# Fitting an antibody Fv to an arginine-rich face of an HTH domain

A surface crowded with arginines is an awkward thing to bind. Each carries a positive charge that is costly to bury without a partner, at the end of a flexible stem that can also pack against nonpolar groups. The site studied here, on an HTH (helix-turn-helix) domain-containing protein, mixed such arginines with a glutamate and an exposed tyrosine.

Target sequence: MAPSPRSRSAERLVDIIIALHRNGSVNRRDLMQKFGITERTVYRDLQALSPIIEHDGKGRYQLLPAYQTCRCVHCPEANDETPQR

Starting Fv: VH: QVQLQQSGPRLVRPSQTLSLTCAISGDSVTKADASWSWIRQSPSRGLEWLGRTLYDGKWYNDYAVSVKSRITVNPDTSRNQFTLQLNSVTPEDTALYYCARGEFIISLGILVESDYWGQGTLVTVSS VL: QSALTQPASVSGSPGQSITISCTGTSSDGEEIDIGNWYQQHPDKAPKVLLYEASERPSGVSSRFSGSKSGNTASLTISGLQAEDQADYHCSSDLTDIGMVFGGGTKLTVL

Modelled complex:
Amino acid sequence: MAPSPRSRSAERLVDIIIALHRNGSVNRRDLMQKFGITERTVYRDLQALSPIIEHDGKGRYQLLPAYQTCRCVHCPEANDETPQR
Amino acid sequence: QVQLQQSGPRLVRPSQTLSLTCAISGDSVTKADASWSWIRQSPSRGLEWLGRTLYDGKWYNDYAVSVKSRITVNPDTSRNQFTLQLNSVTPEDTALYYCARGEFIISLGILVESDYWGQGTLVTVSS
Amino acid sequence: QSALTQPASVSGSPGQSITISCTGTSSDGEEIDIGNWYQQHPDKAPKVLLYEASERPSGVSSRFSGSKSGNTASLTISGLQAEDQADYHCSSDLTDIGMVFGGGTKLTVL
Repeated sequence: MAPSPRSRSAERLVDIIIALHRNGSVNRRDLMQKFGITERTVYRDLQALSPIIEHDGKGRYQLLPAYQTCRCVHCPEANDETPQR
Repeated sequence: QVQLQQSGPRLVRPSQTLSLTCAISGDSVTKADASWSWIRQSPSRGLEWLGRTLYDGKWYNDYAVSVKSRITVNPDTSRNQFTLQLNSVTPEDTALYYCARGEFIISLGILVESDYWGQGTLVTVSS
Repeated sequence: QSALTQPASVSGSPGQSITISCTGTSSDGEEIDIGNWYQQHPDKAPKVLLYEASERPSGVSSRFSGSKSGNTASLTISGLQAEDQADYHCSSDLTDIGMVFGGGTKLTVL
């Protein structure tokens, strides 16, 4: 069964997230080349990922610090040495 | 308002380098959400995008595959302009050359390539 | 390699509506995003008419509208006026091989 346009977009976003974890950062040209997509599609993807990424000011995008140190199974929680309400 | 003013020679001999300049007013060549392109127009090929330069933390260039081996687009931040160099020209490079600005609005996912254009420079390549 | 195909010419009478198509093809089977439409009057630079297939910049008449389905974009001009007589170009978004324009469509208002 051929994937729908929505399925292809979701698969690409997952692949970008994987690349961010494996490589630390991505840039527009790498994404355009890797996925065979337009610059506009790259900006839309990065906008969709904006809750978890930041621009480094030098043309690359990286995961926000909170997501760089967390594996999905073991996401950060309150520190045991610092009681929190 | 953004304005683009072109200058450069109108006659170039075969095998030489075509050089054009685009001066920018009302905007900066280093504007992070803008790109600066060269486009040409001829009866045989219509509009043809040649390449661009843009600043996004550093300078990047993108060039059309058809001219990639011969083209250079350079910014000049001190004069607020950008240039086209096209090497080894032939009569097939005769065209009306335009410079243009593109605008990106990343927060809205908007990209408008070539929203402001220069006046055009007809360049003839002949002996 | 990618190409955008437009009809060479279209014509209409004042007050009528016309539609100009732009169809993308790619030798690799890749999706081609047709993003922009440009209007070009004789001896003038092109002027952006629509972006993102259907969005109008400030100052562009609502008589100009656009749509896209698959690899085909359409520009519709309603209520034709004499000043609409011009060349109309579509363009793709930028890719790693560059940006492409359609061959252009000459609109004649009869």

All structures and binding effects described here were predicted by computation, and none was measured. Numbering runs sequentially along each chain and follows no antibody scheme. Binder residues are labelled VH or VL, and unlabelled residues belong to the target.

## VH Phe104Tyr and VL Gly35Trp

With these mutations, predicted binding deteriorated versus the starting Fv, which remained the working design. VH Phe104 in CDR-H3 had packed against target Glu39 and Tyr43, while VL Gly35 in CDR-L1 had grazed Arg40. The variant gave no reliable pose. Either the added hydroxyl or the large indole may have been hard to accommodate.

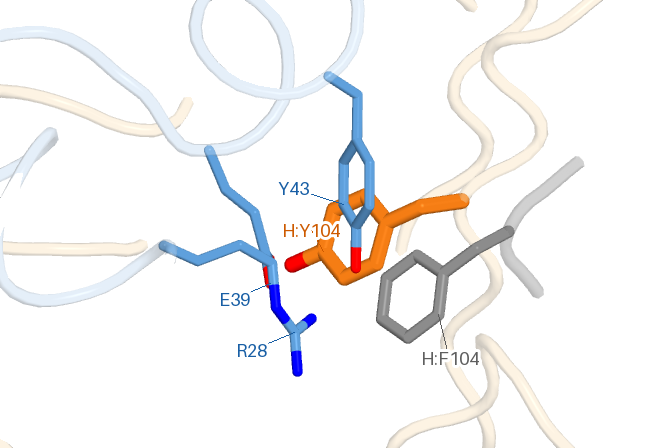
VH Phe104Tyr laid onto the earlier pose near target Arg28, Glu39 and Tyr43, with the old side chain gray, the new one orange and target residues blue. Dashes in these pictures mark polar contacts in a single prediction; only those that persist from model to model count as bonds in the text.

## VH Asn61Gln and VH Leu111Asn

The predicted outcome for this pair was a loss of affinity, and it was dropped. VH Asn61 in CDR-H2 had made no steady contact, whereas VH Leu111 in CDR-H3 had rested against target Arg40. The variant could not be placed with confidence. Exchanging a nonpolar contact for a polar amide seemed the likelier cause.

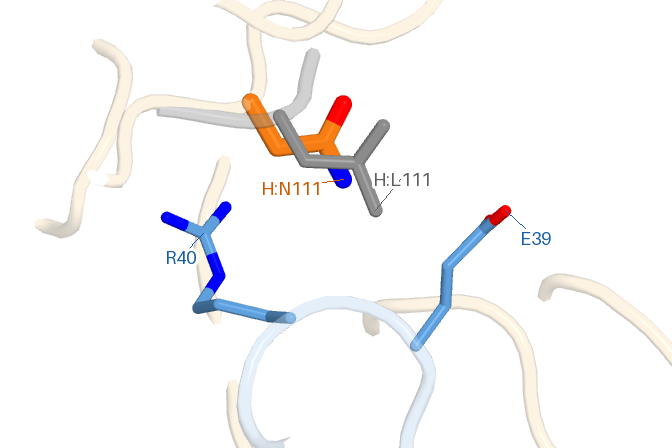
VH Leu111Asn beside target Glu39 and Arg40.

## VH Arg52Trp and VH Gly109Trp

Against this double tryptophan variant, the working design was predicted to remain the better binder. VH Arg52 in CDR-H2 had formed a salt bridge with target Glu39, which a neutral indole cannot reproduce. VH Gly109 in CDR-H3 had lightly touched Arg44 and Gln47, and added bulk there may have distorted the loop. No dependable pose emerged to distinguish these explanations.

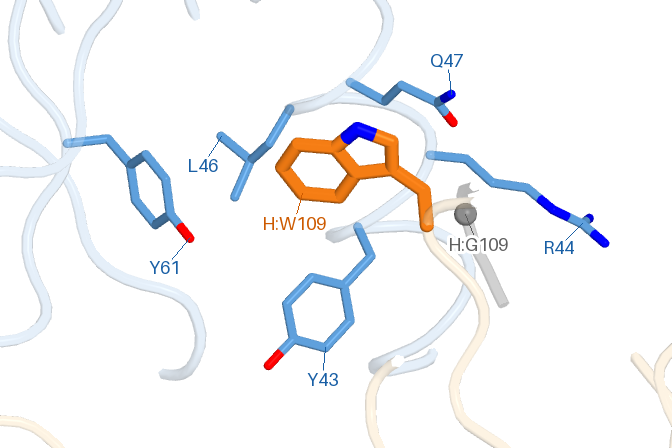
VH Gly109Trp laid onto the earlier pose among target Tyr43, Arg44, Leu46, Gln47 and Tyr61.

## VH Leu54Tyr and VH Glu103Gln

Predicted binding improved over the working design, and both mutations were carried forward. In CDR-H2, VH Leu54 had only brushed target Arg28. The tyrosine packed against that arginine and hydrogen-bonded to Arg29, as suits a flat ring with a polar tip. VH residue 103 in CDR-H3 made no steady contact in either form, so the tyrosine offered the more direct explanation, though it was not isolated.

Elsewhere, VH Asp33 gained hydrogen bonds to Tyr43 and His55, while VH Phe104 lost its packing with Glu39 and VH Ile106 its packing with Tyr43.

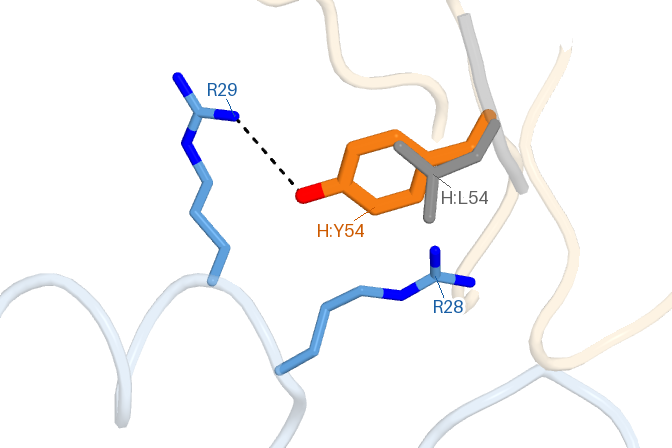
VH Leu54Tyr near target Arg28 and Arg29, with the old binder laid onto the new pose.

## VH Tyr54Leu and VL Asp93Glu

The computed result was a loss of affinity, so neither mutation was kept. The reversion removed the tyrosine that had engaged target Arg28 and Arg29. In CDR-L3, VL Asp93 had packed and formed a salt bridge with Arg40; glutamate preserved the charge but lengthened its reach. The pose was uncertain, and the reversion alone might have explained the loss.

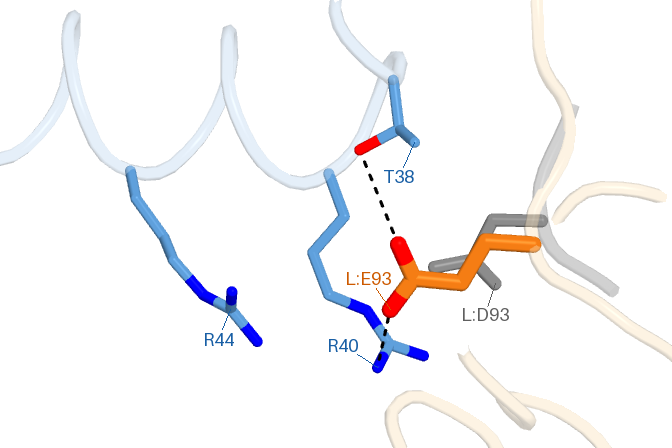
VL Asp93Glu with target Thr38, Arg40 and Arg44.

## VL Glu52Tyr and VL Leu94Ser

Set against this variant, the working design was expected to be by far the better binder. VL Glu52 in CDR-L2 had formed salt bridges with target Arg40 and Arg44. VL Leu94 in CDR-L3 had made a backbone hydrogen bond with Glu39, which serine could in principle retain. No trustworthy pose was found, but the missing carboxylate was the stronger suspect.

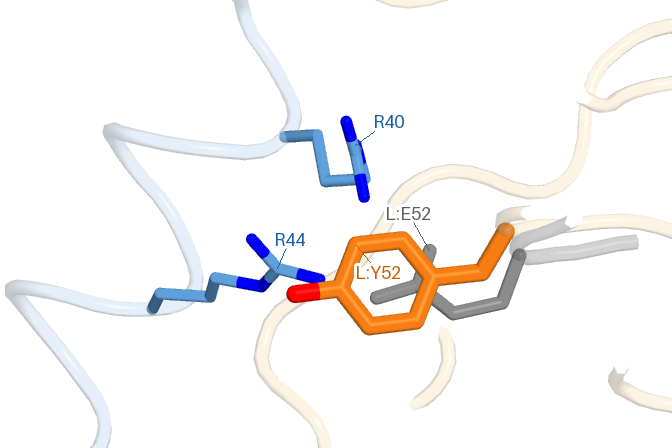
VL Glu52Tyr laid onto the earlier pose beside target Arg40 and Arg44.

## VH Phe104Thr and VL Glu52Tyr

Modelled binding deteriorated sharply versus the working design, which was retained. Threonine removed the CDR-H3 ring that had lain against target Tyr43, and tyrosine again removed the CDR-L2 charge facing Arg40 and Arg44. The variant had no convincing pose. A second large loss involving VL Glu52Tyr suggested that this acid mattered, although another mutation accompanied it each time.

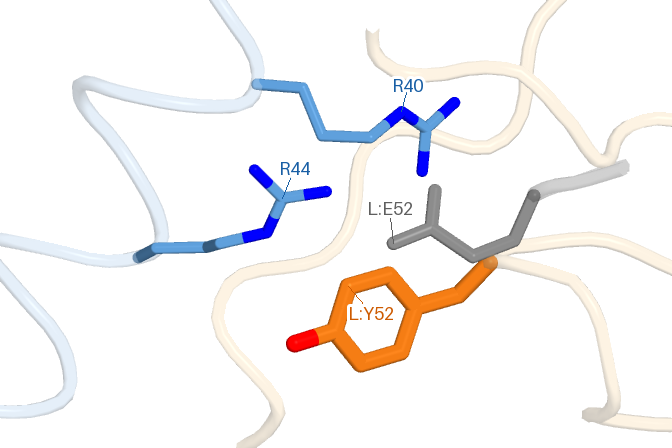
VL Glu52Tyr with target Arg40 and Arg44.

## VH Phe104Tyr and VL Asp93Trp

The predicted outcome was a large loss of affinity, and the pair was discarded. VH Phe104 had packed against target Tyr43, and VL Asp93 had paired with Arg40. The new contacts could not be assigned reliably. Replacing a small anion with a bulky neutral ring beside an arginine was plausibly costly, but VH Phe104Tyr had appeared in an earlier loss and may have contributed.

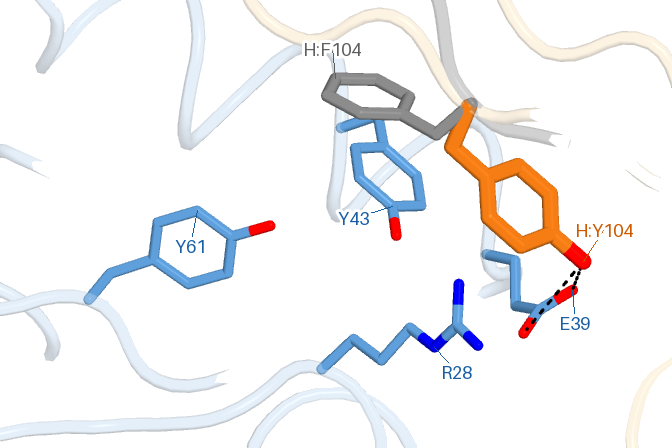
VH Phe104Tyr among target Arg28, Glu39, Tyr43 and Tyr61.

## VH Leu108Met and VL Asp33Asn

The working design was predicted to bind better than this variant and stayed in place. VH residue 108 in CDR-H3 skimmed target Gln47 as either leucine or methionine. In CDR-L1, the salt bridge from VL Asp33 to Arg40 gave way to faint contact with Arg40 and Arg44. Because asparagine nearly matches aspartate in shape, lost charge was the simplest reading.

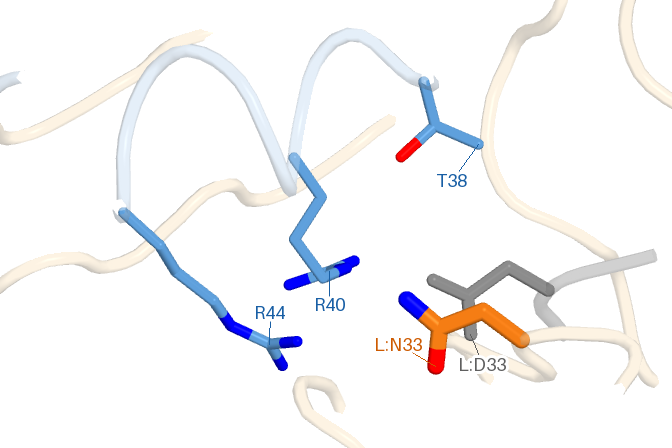
VL Asp33Asn near target Thr38, Arg40 and Arg44.

## VH Gly102Arg and VH Ser107Leu

Predicted binding improved greatly with these CDR-H3 mutations, and the variant became the working design. VH Gly102 had made no steady contact, and the arginine placed a like charge near target Arg40. The leucine lost the slight contact that VH Ser107 had made with Gln47.

These contacts did not explain the gain. Elsewhere, VH Phe104 added packing against Glu39 and Arg40, while CDR-H2 lost contacts with Asn27, Lys58 and Gly59. Replacing a flexible glycine may have favored a better loop shape, but that remained conjecture.

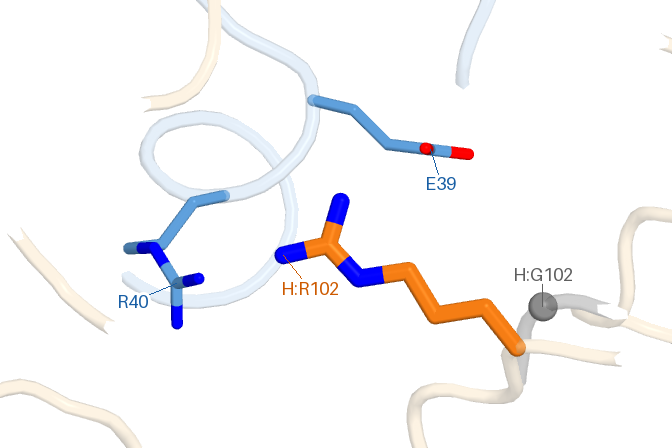
VH Gly102Arg beside target Glu39 and Arg40.

## VH Tyr55Trp and VH Asp56Gly

The computed outcome was essentially no change in affinity, and this CDR-H2 pair was not adopted. Either aromatic residue at VH position 55 merely grazed target Arg28. Glycine gave up the salt bridge from VH Asp56 to Arg28 and lightly touched Asn27. That bridge therefore appeared dispensable, unless the tryptophan compensated indirectly.

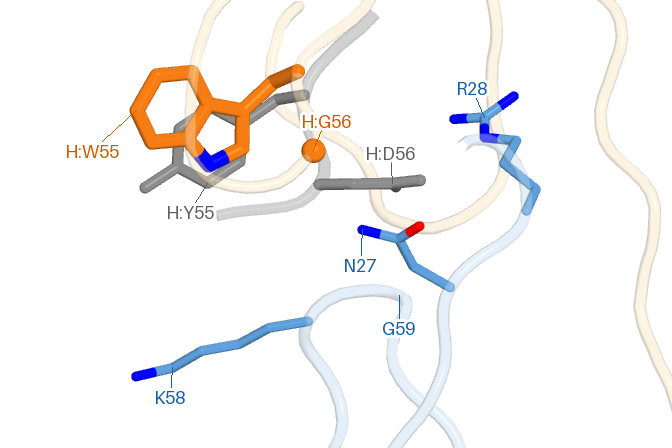
VH Tyr55Trp and VH Asp56Gly with target Asn27, Arg28, Lys58 and Gly59.

## VL Gly35Tyr and VL Asn36Tyr

With these CDR-L1 tyrosines, the variant was predicted roughly to match the working design, which was kept. VL residue 35 went from brushing target Arg40 to hydrogen-bonding with Arg44, while VL residue 36 lost its hydrogen bond to Arg40. CDR-H3 gained packing against Tyr61 and Arg40, but salt bridges from VL Asp33 to Arg44 and VL Asp93 to Arg40 disappeared. Gains and losses may have cancelled.

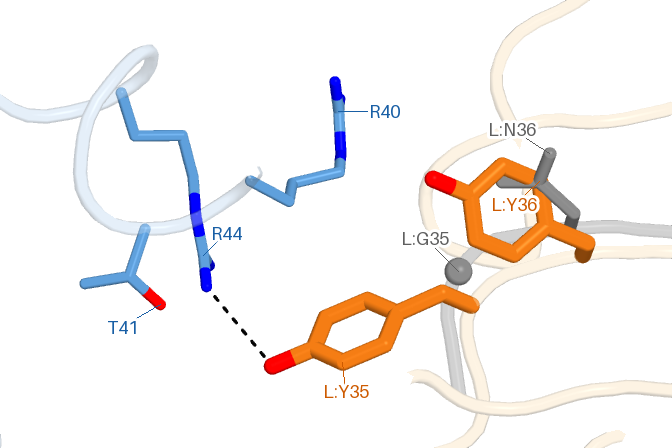
VL Gly35Tyr and VL Asn36Tyr near target Arg40, Thr41 and Arg44.

## VH Ile110Gln and VL Gly35Thr

Modelled binding improved over the working design, and both mutations were carried forward. VH residue 110 in CDR-H3 stayed in marginal contact with target Gln47. Where VL Gly35 had scarcely reached Arg40, threonine both packed against it and formed a hydrogen bond. A small hydroxyl-bearing side chain apparently fitted without displacing neighboring salt bridges, although its effect was not separated from the glutamine's. Elsewhere, VH Arg52 was no longer close to the like charge of Arg29, and VH Asp33 lost a hydrogen bond to Tyr61.

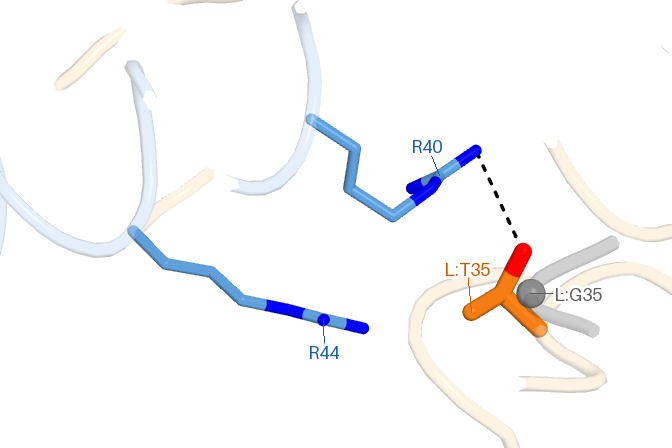
VL Gly35Thr beside target Arg40 and Arg44.

## VH Asp33Ile and VH Leu111Phe

A loss of affinity was predicted, and the pair was set aside. VH Asp33 in CDR-H1 had packed and hydrogen-bonded with target Tyr43 and His55, whereas isoleucine made only glancing contacts. Phenylalanine at VH position 111 kept the leucine's packing against Tyr43, Arg44 and Gln47 and added Arg40. The lost hydrogen bonds probably outweighed any benefit from the larger ring.

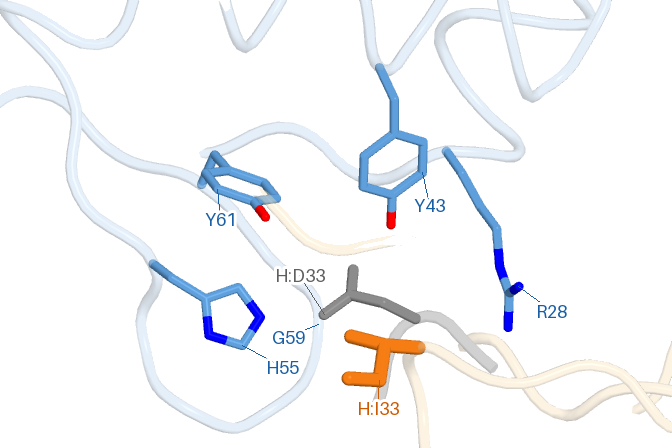
VH Asp33Ile among target Arg28, Tyr43, His55, Gly59 and Tyr61.

## VL Ile32Val and VL Leu94Asp

This variant was expected to bind about as well as the working design and did not replace it. VL residue 32 in CDR-L1 had no steady contact before or after, and VL residue 94 in CDR-L3 only skimmed target Thr38 in both forms. An extra acid seemed to offer little when it had no arginine partner.

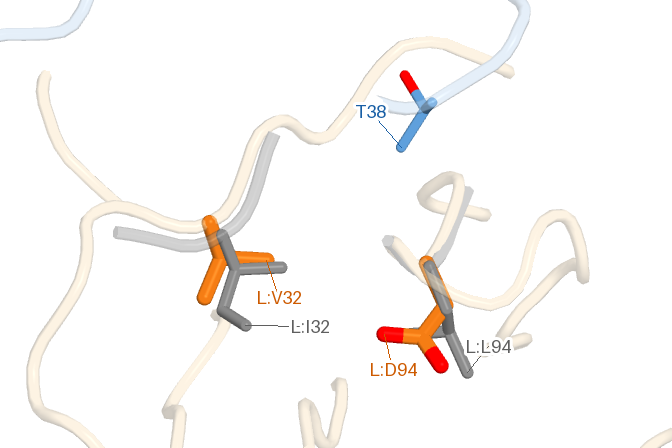
VL Leu94Asp and VL Ile32Val with target Thr38.

## VH Phe104Arg and VH Leu111Thr

Predicted binding fell far below that of the working design, and both mutations were dropped. VH Phe104 had packed across target Glu39, Arg40 and Tyr43; arginine kept only Tyr43, through packing and a backbone hydrogen bond. Threonine exchanged the packing of VH Leu111 against Tyr43, Arg44 and Gln47 for a hydrogen bond to Gln47. VH Asp33 also lost its hold on Tyr43. New polar contacts apparently could not replace broad nonpolar coverage of this helix.

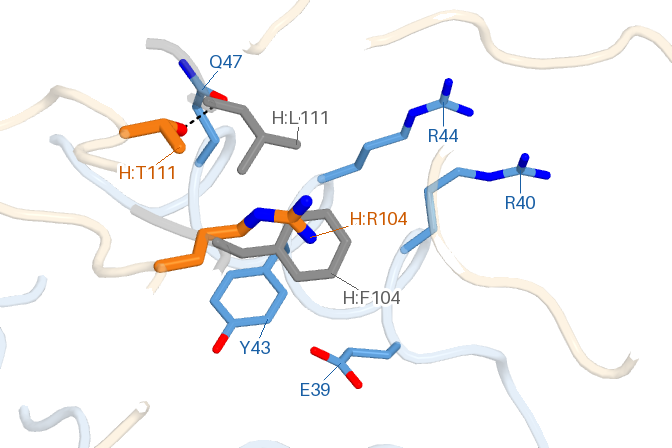
VH Phe104Arg and VH Leu111Thr with target Glu39, Arg40, Tyr43, Arg44 and Gln47.

## VL Leu94Asp and VL Thr95Val

The predicted outcome for this CDR-L3 pair was no appreciable change in affinity, so the working design stood. VL residue 94 again just grazed target Thr38. Valine, similar in shape to VL Thr95, preserved the packing against Thr38 and extended it to Ile37. The threonine hydroxyl thus seemed unimportant.

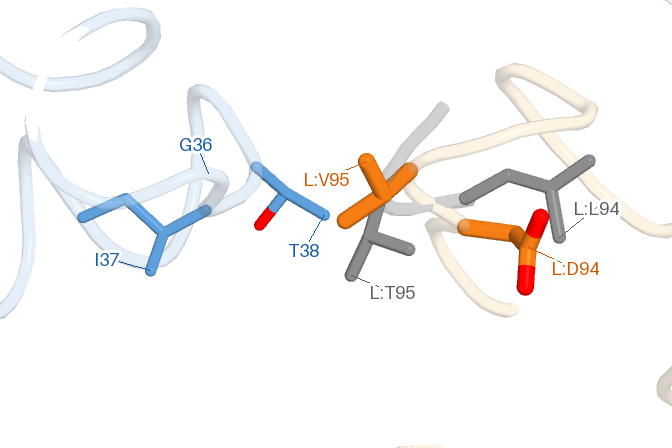
VL Thr95Val and VL Leu94Asp near target Gly36, Ile37 and Thr38.

## VH Ala32Asp and VL Thr95Phe

The variant was computed to be roughly the equal of the working design and was not adopted. In CDR-H1, VH Ala32 had packed against target Lys58, and aspartate also reached His55 and Gly59. Phenylalanine shifted the packing of VL residue 95 from Thr38 to Gly36 and Ile37. Wider contact at these apparently peripheral positions brought no clear predicted benefit.

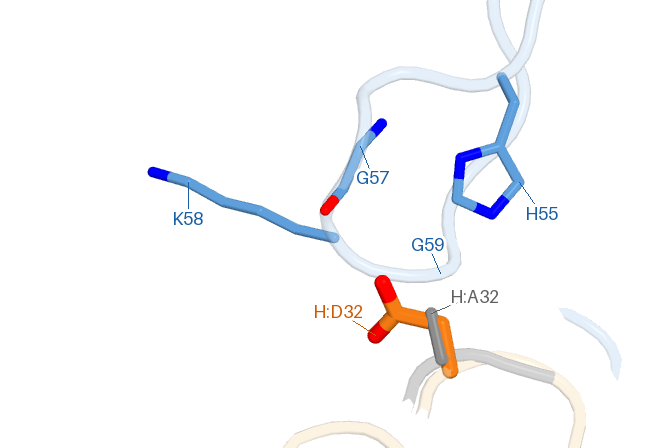
VH Ala32Asp with target His55, Gly57, Lys58 and Gly59.

## The final design and what the target favored

The best design overall carried VH Leu54Tyr, VH Gly102Arg, VH Glu103Gln, VH Ser107Leu, VH Ile110Gln and VL Gly35Thr. It was predicted to bind far better than the starting Fv, and its interface was modelled with confidence.

Final Fv: VH: QVQLQQSGPRLVRPSQTLSLTCAISGDSVTKADASWSWIRQSPSRGLEWLGRTYYDGKWYNDYAVSVKSRITVNPDTSRNQFTLQLNSVTPEDTALYYCARRQFIILLGQLVESDYWGQGTLVTVSS VL: QSALTQPASVSGSPGQSITISCTGTSSDGEEIDITNWYQQHPDKAPKVLLYEASERPSGVSSRFSGSKSGNTASLTISGLQAEDQADYHCSSDLTDIGMVFGGGTKLTVL

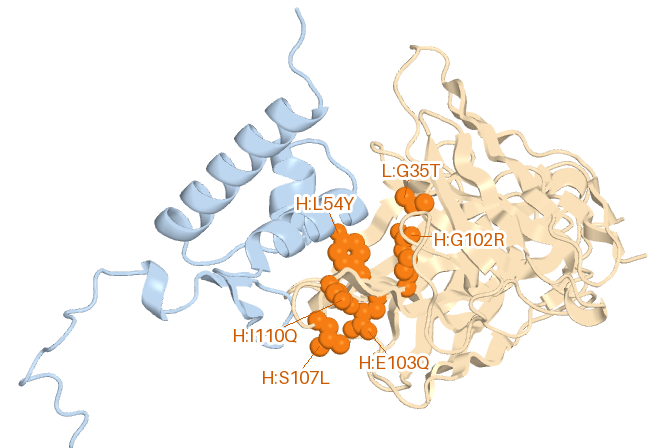
The whole final complex, with the target pale blue, the binder pale orange and side chains that differ from the start as orange spheres.

The predictions favored well-placed carboxylates around target Arg40 and Arg44, supplied by VL Asp33, VL Glu52, VL Asp93 and VH Glu113, with the compact polar VL Thr35 and VL Asn36 hydrogen-bonding to Arg40. Beside them, they favored nonpolar packing around Tyr43 from VH Phe104 and VH Leu111, and a hydrogen-bonding partner for Tyr43 and His55 in VH Asp33. VH Tyr54 offered a ring and a hydroxyl to Arg28 and Arg29, while VH Asp62 paired with Arg29 and VH Arg52 with Glu39. VH Arg102 and VH Leu107 were favored as a pair, for reasons that charge matching did not explain.

Changes at VH positions 32, 55 and 56 and VL positions 32 and 95 made little predicted difference, as did an unpaired acid at VL position 94. Because mutations came in pairs, lessons about single positions remained inferences. On that footing, the predictions argued against neutralizing the VL acids facing Arg40 and Arg44, making VH Asp33 nonpolar, or putting polar or charged side chains at VH positions 104 and 111.